Side-chain swaps in an antibody Fv against dimethylmenaquinone methyltransferase

The target, dimethylmenaquinone methyltransferase from Pseudomonadota (possibly one domain of it): MDLSTRKQALEARRAELTGHLSAVEQALDAPMPKDWEDRSSERQGDEVLESLGLAEQDELRRIDAALARVREGSYGICAGCGALISDARLDLLPATPFCRTCARGTQR

The starting antibody Fv: VH: QVQLQQSGPELVRPGVSVKISCKGSGYTPKPVGYHWVKQSHAESLEWIGVIITGLGLTNYNQKFKDKATMTVDISSSTAYLELARLTSEDSAIYYCARENPKDQDVEYWGQGTLVTVSS VL: DIVMTQTPKFLLVSAGDKVTITCKASQSVYDLLTWYQQKPGQSPKLLIYYASTRNAGVPDRFTGSGYGTDFTFTISTVQAEDLAVYFCQQDLQTPLTFGGGTKVEIK

The two are predicted to dock like this:
Amino acid sequence: MDLSTRKQALEARRAELTGHLSAVEQALDAPMPKDWEDRSSERQGDEVLESLGLAEQDELRRIDAALARVREGSYGICAGCGALISDARLDLLPATPFCRTCARGTQR
Amino acid sequence: QVQLQQSGPELVRPGVSVKISCKGSGYTPKPVGYHWVKQSHAESLEWIGVIITGLGLTNYNQKFKDKATMTVDISSSTAYLELARLTSEDSAIYYCARENPKDQDVEYWGQGTLVTVSS
Amino acid sequence: DIVMTQTPKFLLVSAGDKVTITCKASQSVYDLLTWYQQKPGQSPKLLIYYASTRNAGVPDRFTGSGYGTDFTFTISTVQAEDLAVYFCQQDLQTPLTFGGGTKVEIK
Repeated sequence: MDLSTRKQALEARRAELTGHLSAVEQALDAPMPKDWEDRSSERQGDEVLESLGLAEQDELRRIDAALARVREGSYGICAGCGALISDARLDLLPATPFCRTCARGTQR
Repeated sequence: QVQLQQSGPELVRPGVSVKISCKGSGYTPKPVGYHWVKQSHAESLEWIGVIITGLGLTNYNQKFKDKATMTVDISSSTAYLELARLTSEDSAIYYCARENPKDQDVEYWGQGTLVTVSS
Repeated sequence: DIVMTQTPKFLLVSAGDKVTITCKASQSVYDLLTWYQQKPGQSPKLLIYYASTRNAGVPDRFTGSGYGTDFTFTISTVQAEDLAVYFCQQDLQTPLTFGGGTKVEIK
């Protein structure tokens, strides 16, 4: 898979996440209900939406970093050891900066 | 072509520490992962962690973080696993294993080191 | 941690039988699944990686399939030397985790 196709896949996922995060922000800005019980229920839903938003913001940051590596000419080069990241791995994990070996050593 | 030779069996009392060696063949300039695996019985394999040569990186399964210490001596191509303050729950076969260079699968295994902790 | 659930735990079969072992992951591991064979008194031997690719020298009676969470390992015509414990292992993320093993015995 060539670099142009890799870039397009990252940009498509970025657009999807950006759209979903905008919808989450809009839901969190909705007016508070007047009723105390309704406020409690909506507050539980807001906590779920905030958690989803944080996870998607983290993915967005990883995608933006990968796009920066595309621009810099370093995409597909392991940040840990400098070896090429296999196409099979980039097919599965397009935003990864690490080969399998280095990912195992840095993953928590 | 990769051969891993582990140190021999250990019969020890509770509270003692042991250090298991795993000698690889030849020098490798590329960073490579050495994995350690505990086998408590025939149907139980647990990943202890990985140490990556040349980069100074280690990653431990949280279950073993306070039990195991992994080191490597590059000059002798030898990986080590130290197990601290042994109890009967630590009695097991311990394997070292090394990644292949092609796909980085955990492919090459030592013969295993039996550790028996007896009172 | 990704939990690997392997079934069955035990098979007693006759030579020539087909053996089927399944492995389920608690979340998608794509095709990052490895099958090991461990004969009595030996260390694990890598048979299949990337869910379906046989390692060099592995007979073609051993096959693997699956993607995502559900994986199958098959011995098409089991032989006496296939007496072993078989393990699946996921390699998507650390800690690397194994299935509980399947002991295959030959009558």

The site lay toward the target's C-terminus, around the helical residues Leu92, Arg100, Thr101, Arg104 and Gly105 and the loop residues Cys81, Cys99 and Gln107. Binder residues carry H: or L: for the heavy or light chain and are numbered sequentially along each, rather than by an antibody scheme. Residues without a prefix belong to the target. All structures were predicted, and every binding outcome was computed from them rather than measured.

In the starting model, Arg100 formed salt bridges with H:Asp105 and L:Asp91, and Arg104 with H:Glu99 and L:Asp91. H:Gln104 lay along Cys99 to Thr101, while H:Asn59 and L:Thr94 made hydrogen bonds near the end of the target chain. Each variant was built on the current lead, initially this design, and compared with it.

1. H:p.Leu55Tyr with L:p.Leu32Asp made predicted binding much weaker. H:Leu55, in CDR-H2, had only grazed Gly80, Cys81 and Cys102, while L:Leu32, in CDR-L1, had rested against Leu92. The variant could not be placed reliably, so its new contacts were unknown. Aspartate is a poor partner for a leucine, and tyrosine may have crowded the cysteines, but the two effects could not be separated.

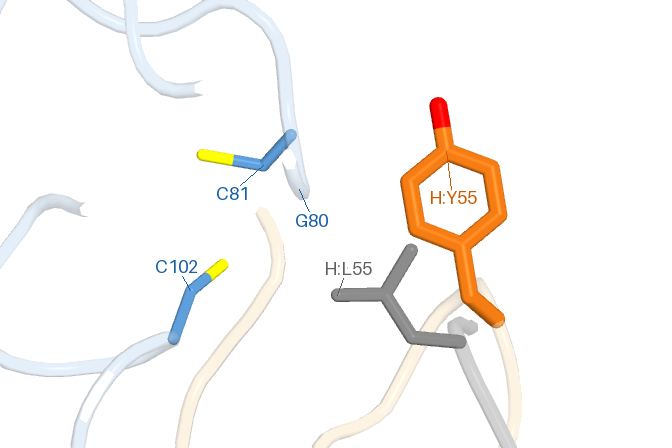
H:p.Leu55Tyr near target Gly80, Cys81 and Cys102, with the old side chain gray, the new one orange and target residues blue. Throughout, dashed lines are the polar contacts of just the one model drawn; some don't hold up in repeat predictions, and the text doesn't count them.

2. With L:p.Asp91Gln alone, predicted binding was much weaker. This CDR-L3 aspartate had paired with both Arg100 and Arg104, and without it no dependable arrangement emerged. Glutamine can still hydrogen-bond but is longer and uncharged, which suggested that the arginines needed a compact negative partner here.

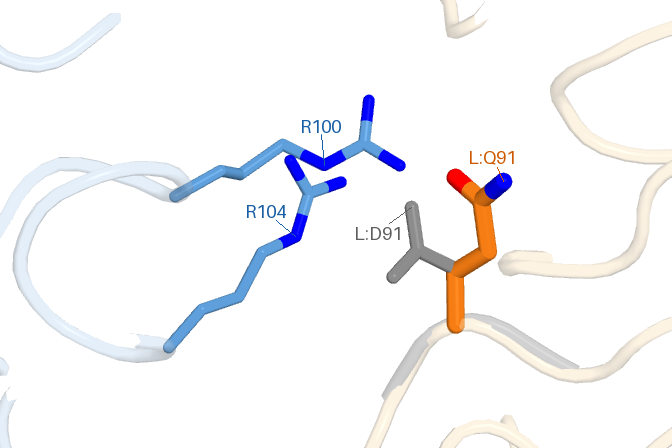
L:p.Asp91Gln, overlaid on the lead's pose, with target Arg100 and Arg104.

3. Combining H:p.Asn59Phe and H:p.Asp105Glu also gave far weaker predicted binding. H:Asn59, in CDR-H2, had hydrogen-bonded to the backbone of Arg104 and Gln107, which a phenylalanine side chain cannot do. Glutamate kept the charge that H:Asp105, in CDR-H3, had offered Arg100, though with a longer reach. The lost backbone bonds seemed the likelier cause, but the model was too uncertain to tell.

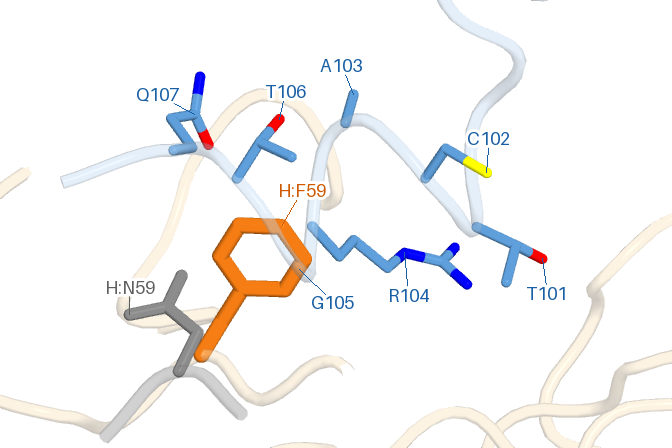
H:p.Asn59Phe, overlaid on the lead's pose, beside target Thr101 through Gln107.

4. After H:p.Ile52Ala and H:p.Leu55Ser, predicted binding fell sharply. H:Ile52 had sat against Thr101, and H:Leu55 at the edge of the cysteine region. Shrinking both probably removed useful nonpolar surface from CDR-H2, although no trustworthy complex was available to confirm it.

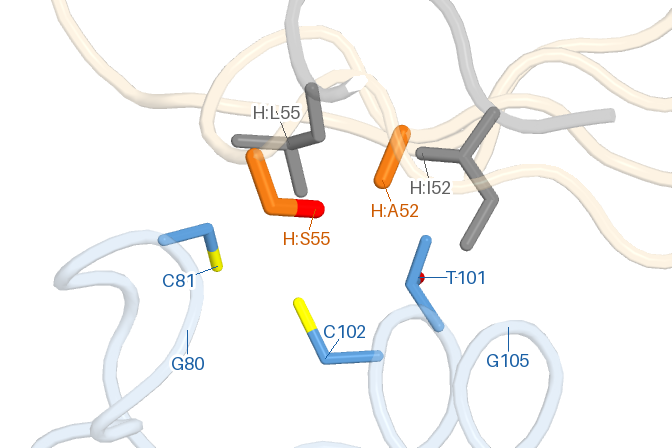
H:p.Ile52Ala and H:p.Leu55Ser with target Gly80, Cys81, Thr101, Cys102 and Gly105.

5. The pair H:p.Gly33Leu and H:p.Asp103Arg weakened predicted binding. H:Gly33, in CDR-H1, had lain just within reach of Thr101, and H:Asp103, in CDR-H3, had bonded to Arg100 through its own backbone. The new placement was uncertain. Leucine may have lacked room, and arginine brought positive charge toward an already positive patch.

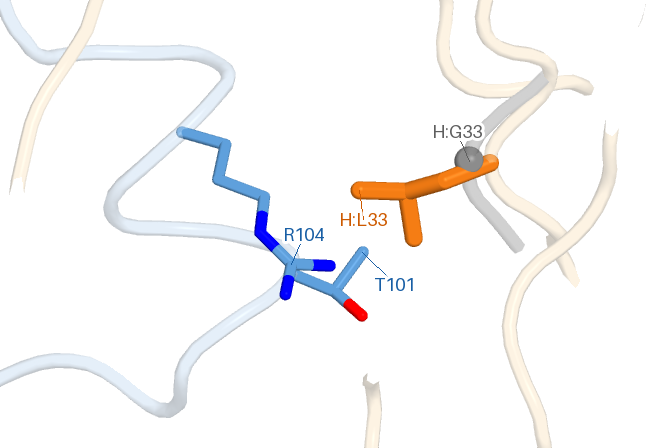
H:p.Gly33Leu, overlaid on the lead's pose, near target Thr101 and Arg104.

6. Predicted binding was far weaker with H:p.His35Gly, H:p.Asn59Phe and L:p.Asp91Leu together. All three original residues had met Arg104: the histidine by side-chain contact, the asparagine by a hydrogen bond to its backbone, and the aspartate by a salt bridge. No clear binding mode remained. Given variant 2, losing the aspartate might have been enough by itself.

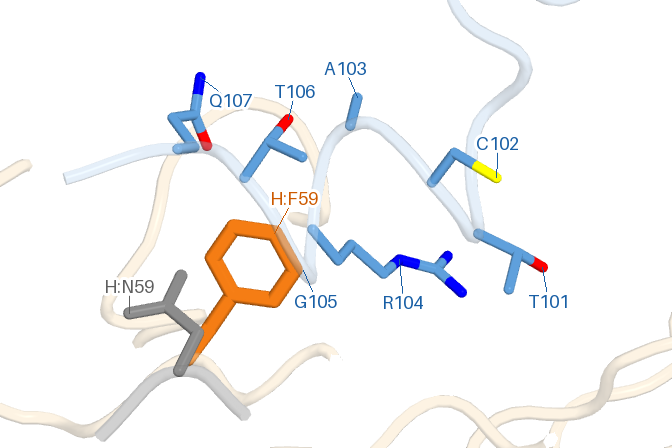
H:p.Asn59Phe, overlaid on the lead's pose, with the target stretch from Thr101 to Gln107.

7. The single swap H:p.Thr58Asp made predicted binding stronger, and this variant became the current lead. Both the threonine and the aspartate at this CDR-H2 position only brushed Gly105, so direct contacts did not explain the gain. A negative charge may have suited the arginine-rich surroundings, including Arg108.

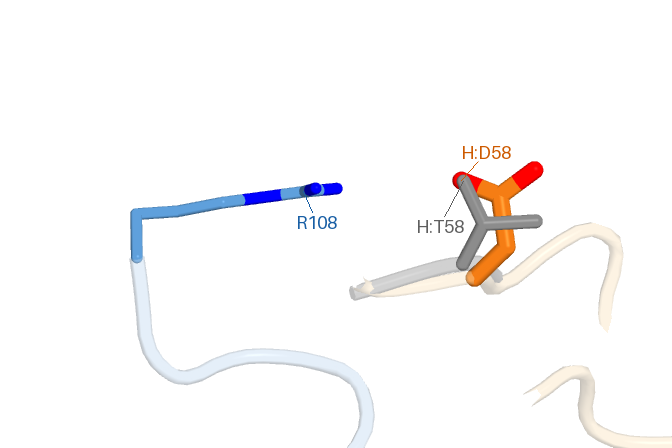
H:p.Thr58Asp with target Arg108.

8. H:p.Leu57Tyr plus H:p.Asn59Asp left predicted binding much weaker, with no well-defined complex. H:Leu57 had made only glancing contact with Gly105 and Thr106. Aspartate nearly matches asparagine in shape but lacks the amide that can donate hydrogen bonds to backbone carbonyls. That loss was a plausible cause, as was the bulk of the tyrosine.

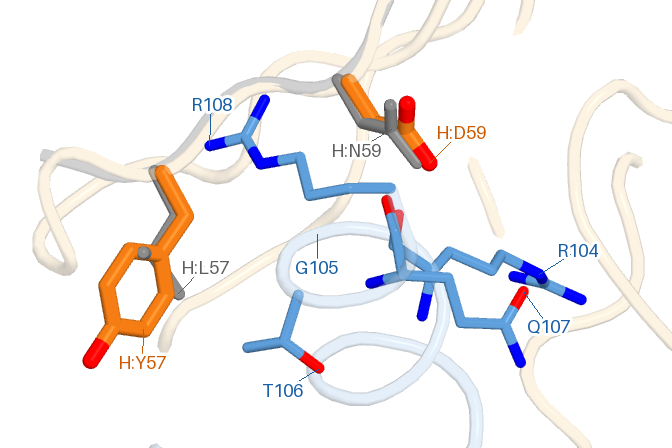
H:p.Asn59Asp and H:p.Leu57Tyr, overlaid on the lead's pose, beside target Arg104 through Arg108.

9. L:p.Asp91Trp produced a large drop in predicted binding. Tryptophan can stack against arginine, but it could not supply the salt bridges to Arg100 and Arg104, and the binder found no reliable placement. Amide, aliphatic and aromatic replacements had all fared badly here, consistent with a need for the carboxylate.

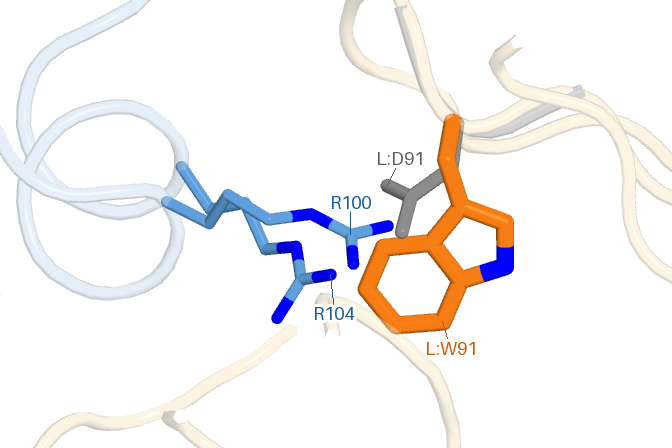
L:p.Asp91Trp, overlaid on the lead's pose, with target Arg100 and Arg104.

10. When H:p.Val50Asp was combined with the reversal H:p.Asp58Thr, predicted binding was far weaker. H:Val50, in CDR-H2, had pressed against Arg104, whereas H:Asp58 had only skimmed Gly105. The resulting geometry was uncertain. The reversal undid the swap from variant 7, and the new aspartate may have been costly to bury near an arginine that already had acidic partners.

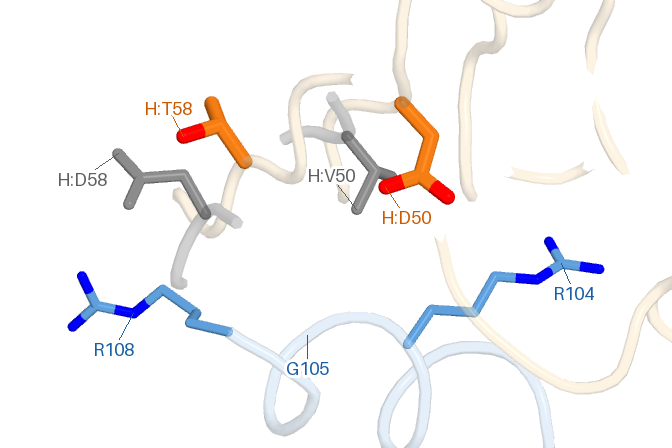
H:p.Val50Asp and H:p.Asp58Thr with target Arg104, Gly105 and Arg108.

11. L:p.Leu92Tyr and L:p.Gln93Phe together strengthened predicted binding, and both were carried forward. The original CDR-L3 residues had scarcely reached Gln107. Now L:Tyr92 hydrogen-bonded to it through the binder backbone, and L:Phe93 lay against it. Elsewhere, H:Asn59 gained a hydrogen bond to Arg108, L:Asp31 met Leu92 and L:Tyr50 met Arg100, while H:His35 lost its contact with Arg104. The aromatic pair appeared to seat the target's tail more closely, though neither swap was tested alone.

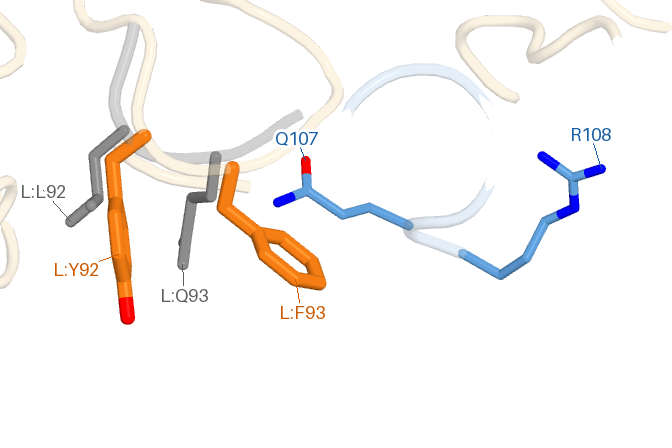
L:p.Leu92Tyr and L:p.Gln93Phe with target Gln107 and Arg108.

12. A variant carrying H:p.Ile52Thr, H:p.Asp105Ser and L:p.Thr94Tyr was predicted to bind much more weakly. The swaps made the contact with Thr101 more polar, removed an acidic partner of Arg100, and enlarged L:Thr94, which had fitted against Arg104 and hydrogen-bonded with Gln107. A tyrosine may not have fitted that CDR-L3 space, but without a credible model no one swap could be blamed.

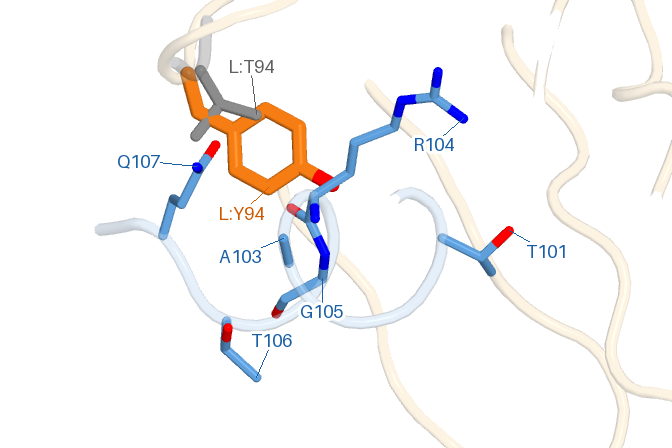
L:p.Thr94Tyr, overlaid on the lead's pose, near target Thr101, Arg104 and Gln107.

13. H:p.Asn59Leu, H:p.Asp105Tyr and L:p.Tyr30Glu made predicted binding far weaker. Leucine could not reproduce the asparagine's hydrogen bonds to Arg104, Gln107 and Arg108. Tyrosine at H:105 gave up the salt bridge to Arg100, and glutamate put a charge where the ring of L:Tyr30, in CDR-L1, had met Leu92. Any of these could have contributed, and the new contacts could not be determined.

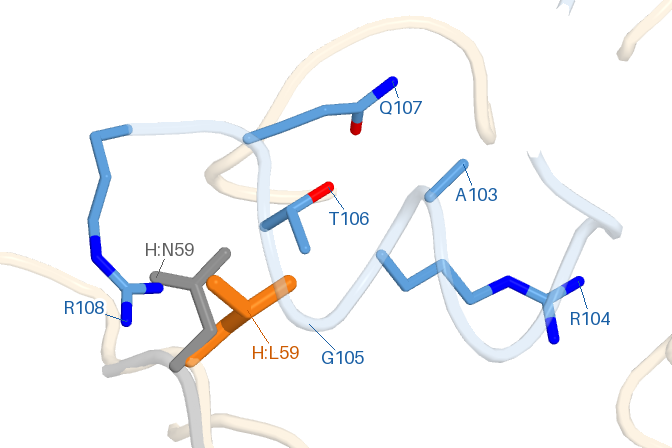
H:p.Asn59Leu, overlaid on the lead's pose, beside target Ala103 through Arg108.

14. With H:p.Val50Pro, H:p.Glu99Tyr and H:p.Asp103Asn, predicted binding again fell steeply and the placement became unreliable. H:Glu99, in CDR-H3, had both hydrogen-bonded to Thr101 and paired with Arg104, so its loss was a natural suspect. Proline might also have distorted the strand that held H:Val50 against Arg104. Asparagine could in principle have kept the backbone bond from H:103 to Arg100.

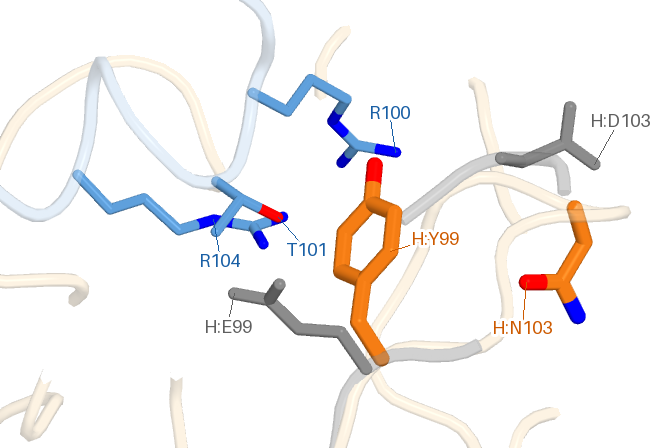
H:p.Glu99Tyr and H:p.Asp103Asn, overlaid on the lead's pose, with target Arg100, Thr101 and Arg104.

15. Stronger predicted binding followed H:p.Pro101Glu, L:p.Asp31Lys and L:p.Tyr50Ala, and all three entered the current lead. Position H:101, in CDR-H3, had no lasting target contact before or after. L:Lys31, in CDR-L1, touched Leu92 as the aspartate had, while alanine gave up the contact that L:Tyr50, in CDR-L2, had made with Arg100. These contacts offered no clear explanation, although lysine's longer hydrocarbon stem may have suited Leu92.

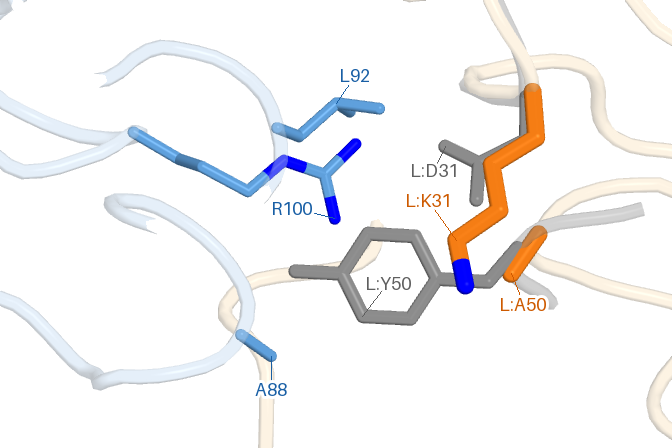
L:p.Asp31Lys and L:p.Tyr50Ala with target Ala88, Leu92 and Arg100.

16. H:p.Asp105Asn with L:p.Ala50Asp was predicted to bind more strongly, and both swaps were kept. H:Asn105 lost the salt bridge to Arg100 and only skirted that residue and Arg104. L:Asp50, where alanine had made no steady contact, formed its own salt bridge to Arg100 and touched Leu92. In effect, an acidic partner had moved from the heavy chain to the light, perhaps to a better position. L:Leu32 shifted from Leu92 to Leu93, L:Leu96 reached Arg104, and L:Tyr30 and L:Tyr67 lost contact with Leu92.

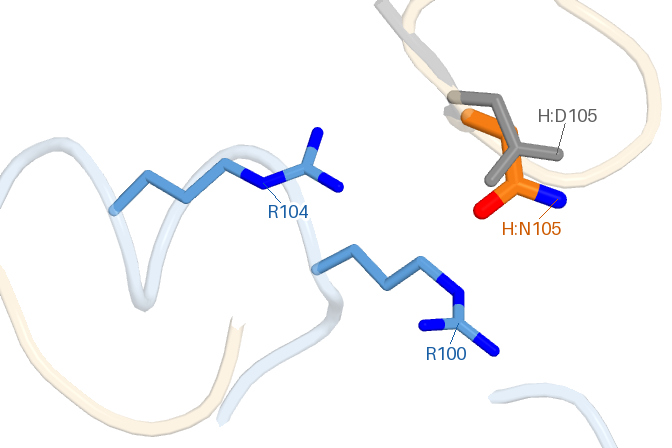
H:p.Asp105Asn with target Arg100 and Arg104.

17. H:p.Gly33Leu with H:p.Asn105Tyr made predicted binding much weaker. The binder adopted a different pose, in which H:Leu33 lay against Leu92, whereas the glycine had been near Thr101. H:Tyr105 rested on Arg100, which the asparagine had only approached. The added bulk may have been incompatible with the earlier fit, in keeping with variants 5 and 13, though neither swap was isolated.

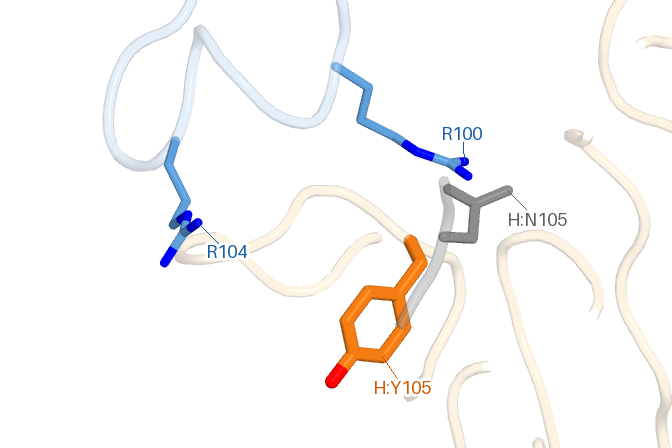
H:p.Asn105Tyr with target Arg100 and Arg104.

The best design overall was variant 16: VH: QVQLQQSGPELVRPGVSVKISCKGSGYTPKPVGYHWVKQSHAESLEWIGVIITGLGLDNYNQKFKDKATMTVDISSSTAYLELARLTSEDSAIYYCARENEKDQNVEYWGQGTLVTVSS VL: DIVMTQTPKFLLVSAGDKVTITCKASQSVYKLLTWYQQKPGQSPKLLIYDASTRNAGVPDRFTGSGYGTDFTFTISTVQAEDLAVYFCQQDYFTPLTFGGGTKVEIK

Relative to the start, it carried H:p.Thr58Asp, H:p.Pro101Glu, H:p.Asp105Asn, L:p.Asp31Lys, L:p.Tyr50Asp, L:p.Leu92Tyr and L:p.Gln93Phe. Its predicted binding was far stronger, and its interface was modelled with confidence.

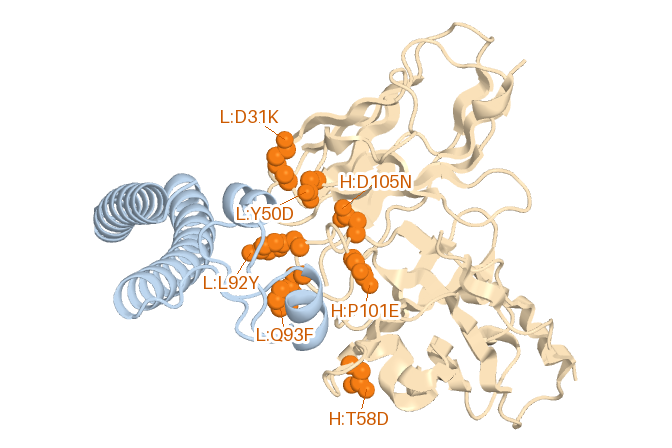
The final complex, with the target pale blue, the binder pale orange and side chains that differ from the start as orange spheres.

The predictions favored, above all, well-placed carboxylates for Arg100 and Arg104. L:Asp91 served both and had the clearest support from single swaps. H:Glu99 paired with Arg104 and L:Asp50 with Arg100, and with the latter present, neutral asparagine sufficed at H:105. Around these pairs, the best model kept nonpolar H:Val50 and L:Leu96 against Arg104, H:Ile52 against Thr101 and H:Leu55 against Cys81. H:Gln104, which was never varied, supplied hydrogen bonds along the same helix.

At the target's tail, the predictions favored small hydrogen-bonding side chains at H:59 (asparagine) and L:94 (threonine), aromatic residues at L:92 and L:93, and aspartate at H:58, whose backbone bonded to Arg108 in the final model. Leu92 and Leu93 were met by light-chain residues offering hydrocarbon surface, including L:Tyr30, L:Lys31 and L:Leu32.

The predictions argued most directly against removing the charge at L:91. On the less certain evidence of combined swaps, they also disfavored replacing H:Asn59 or H:Glu99, adding bulk at H:33, H:105 or L:94, and putting small or charged residues in place of the nonpolar contacts at H:50, H:52 and L:32.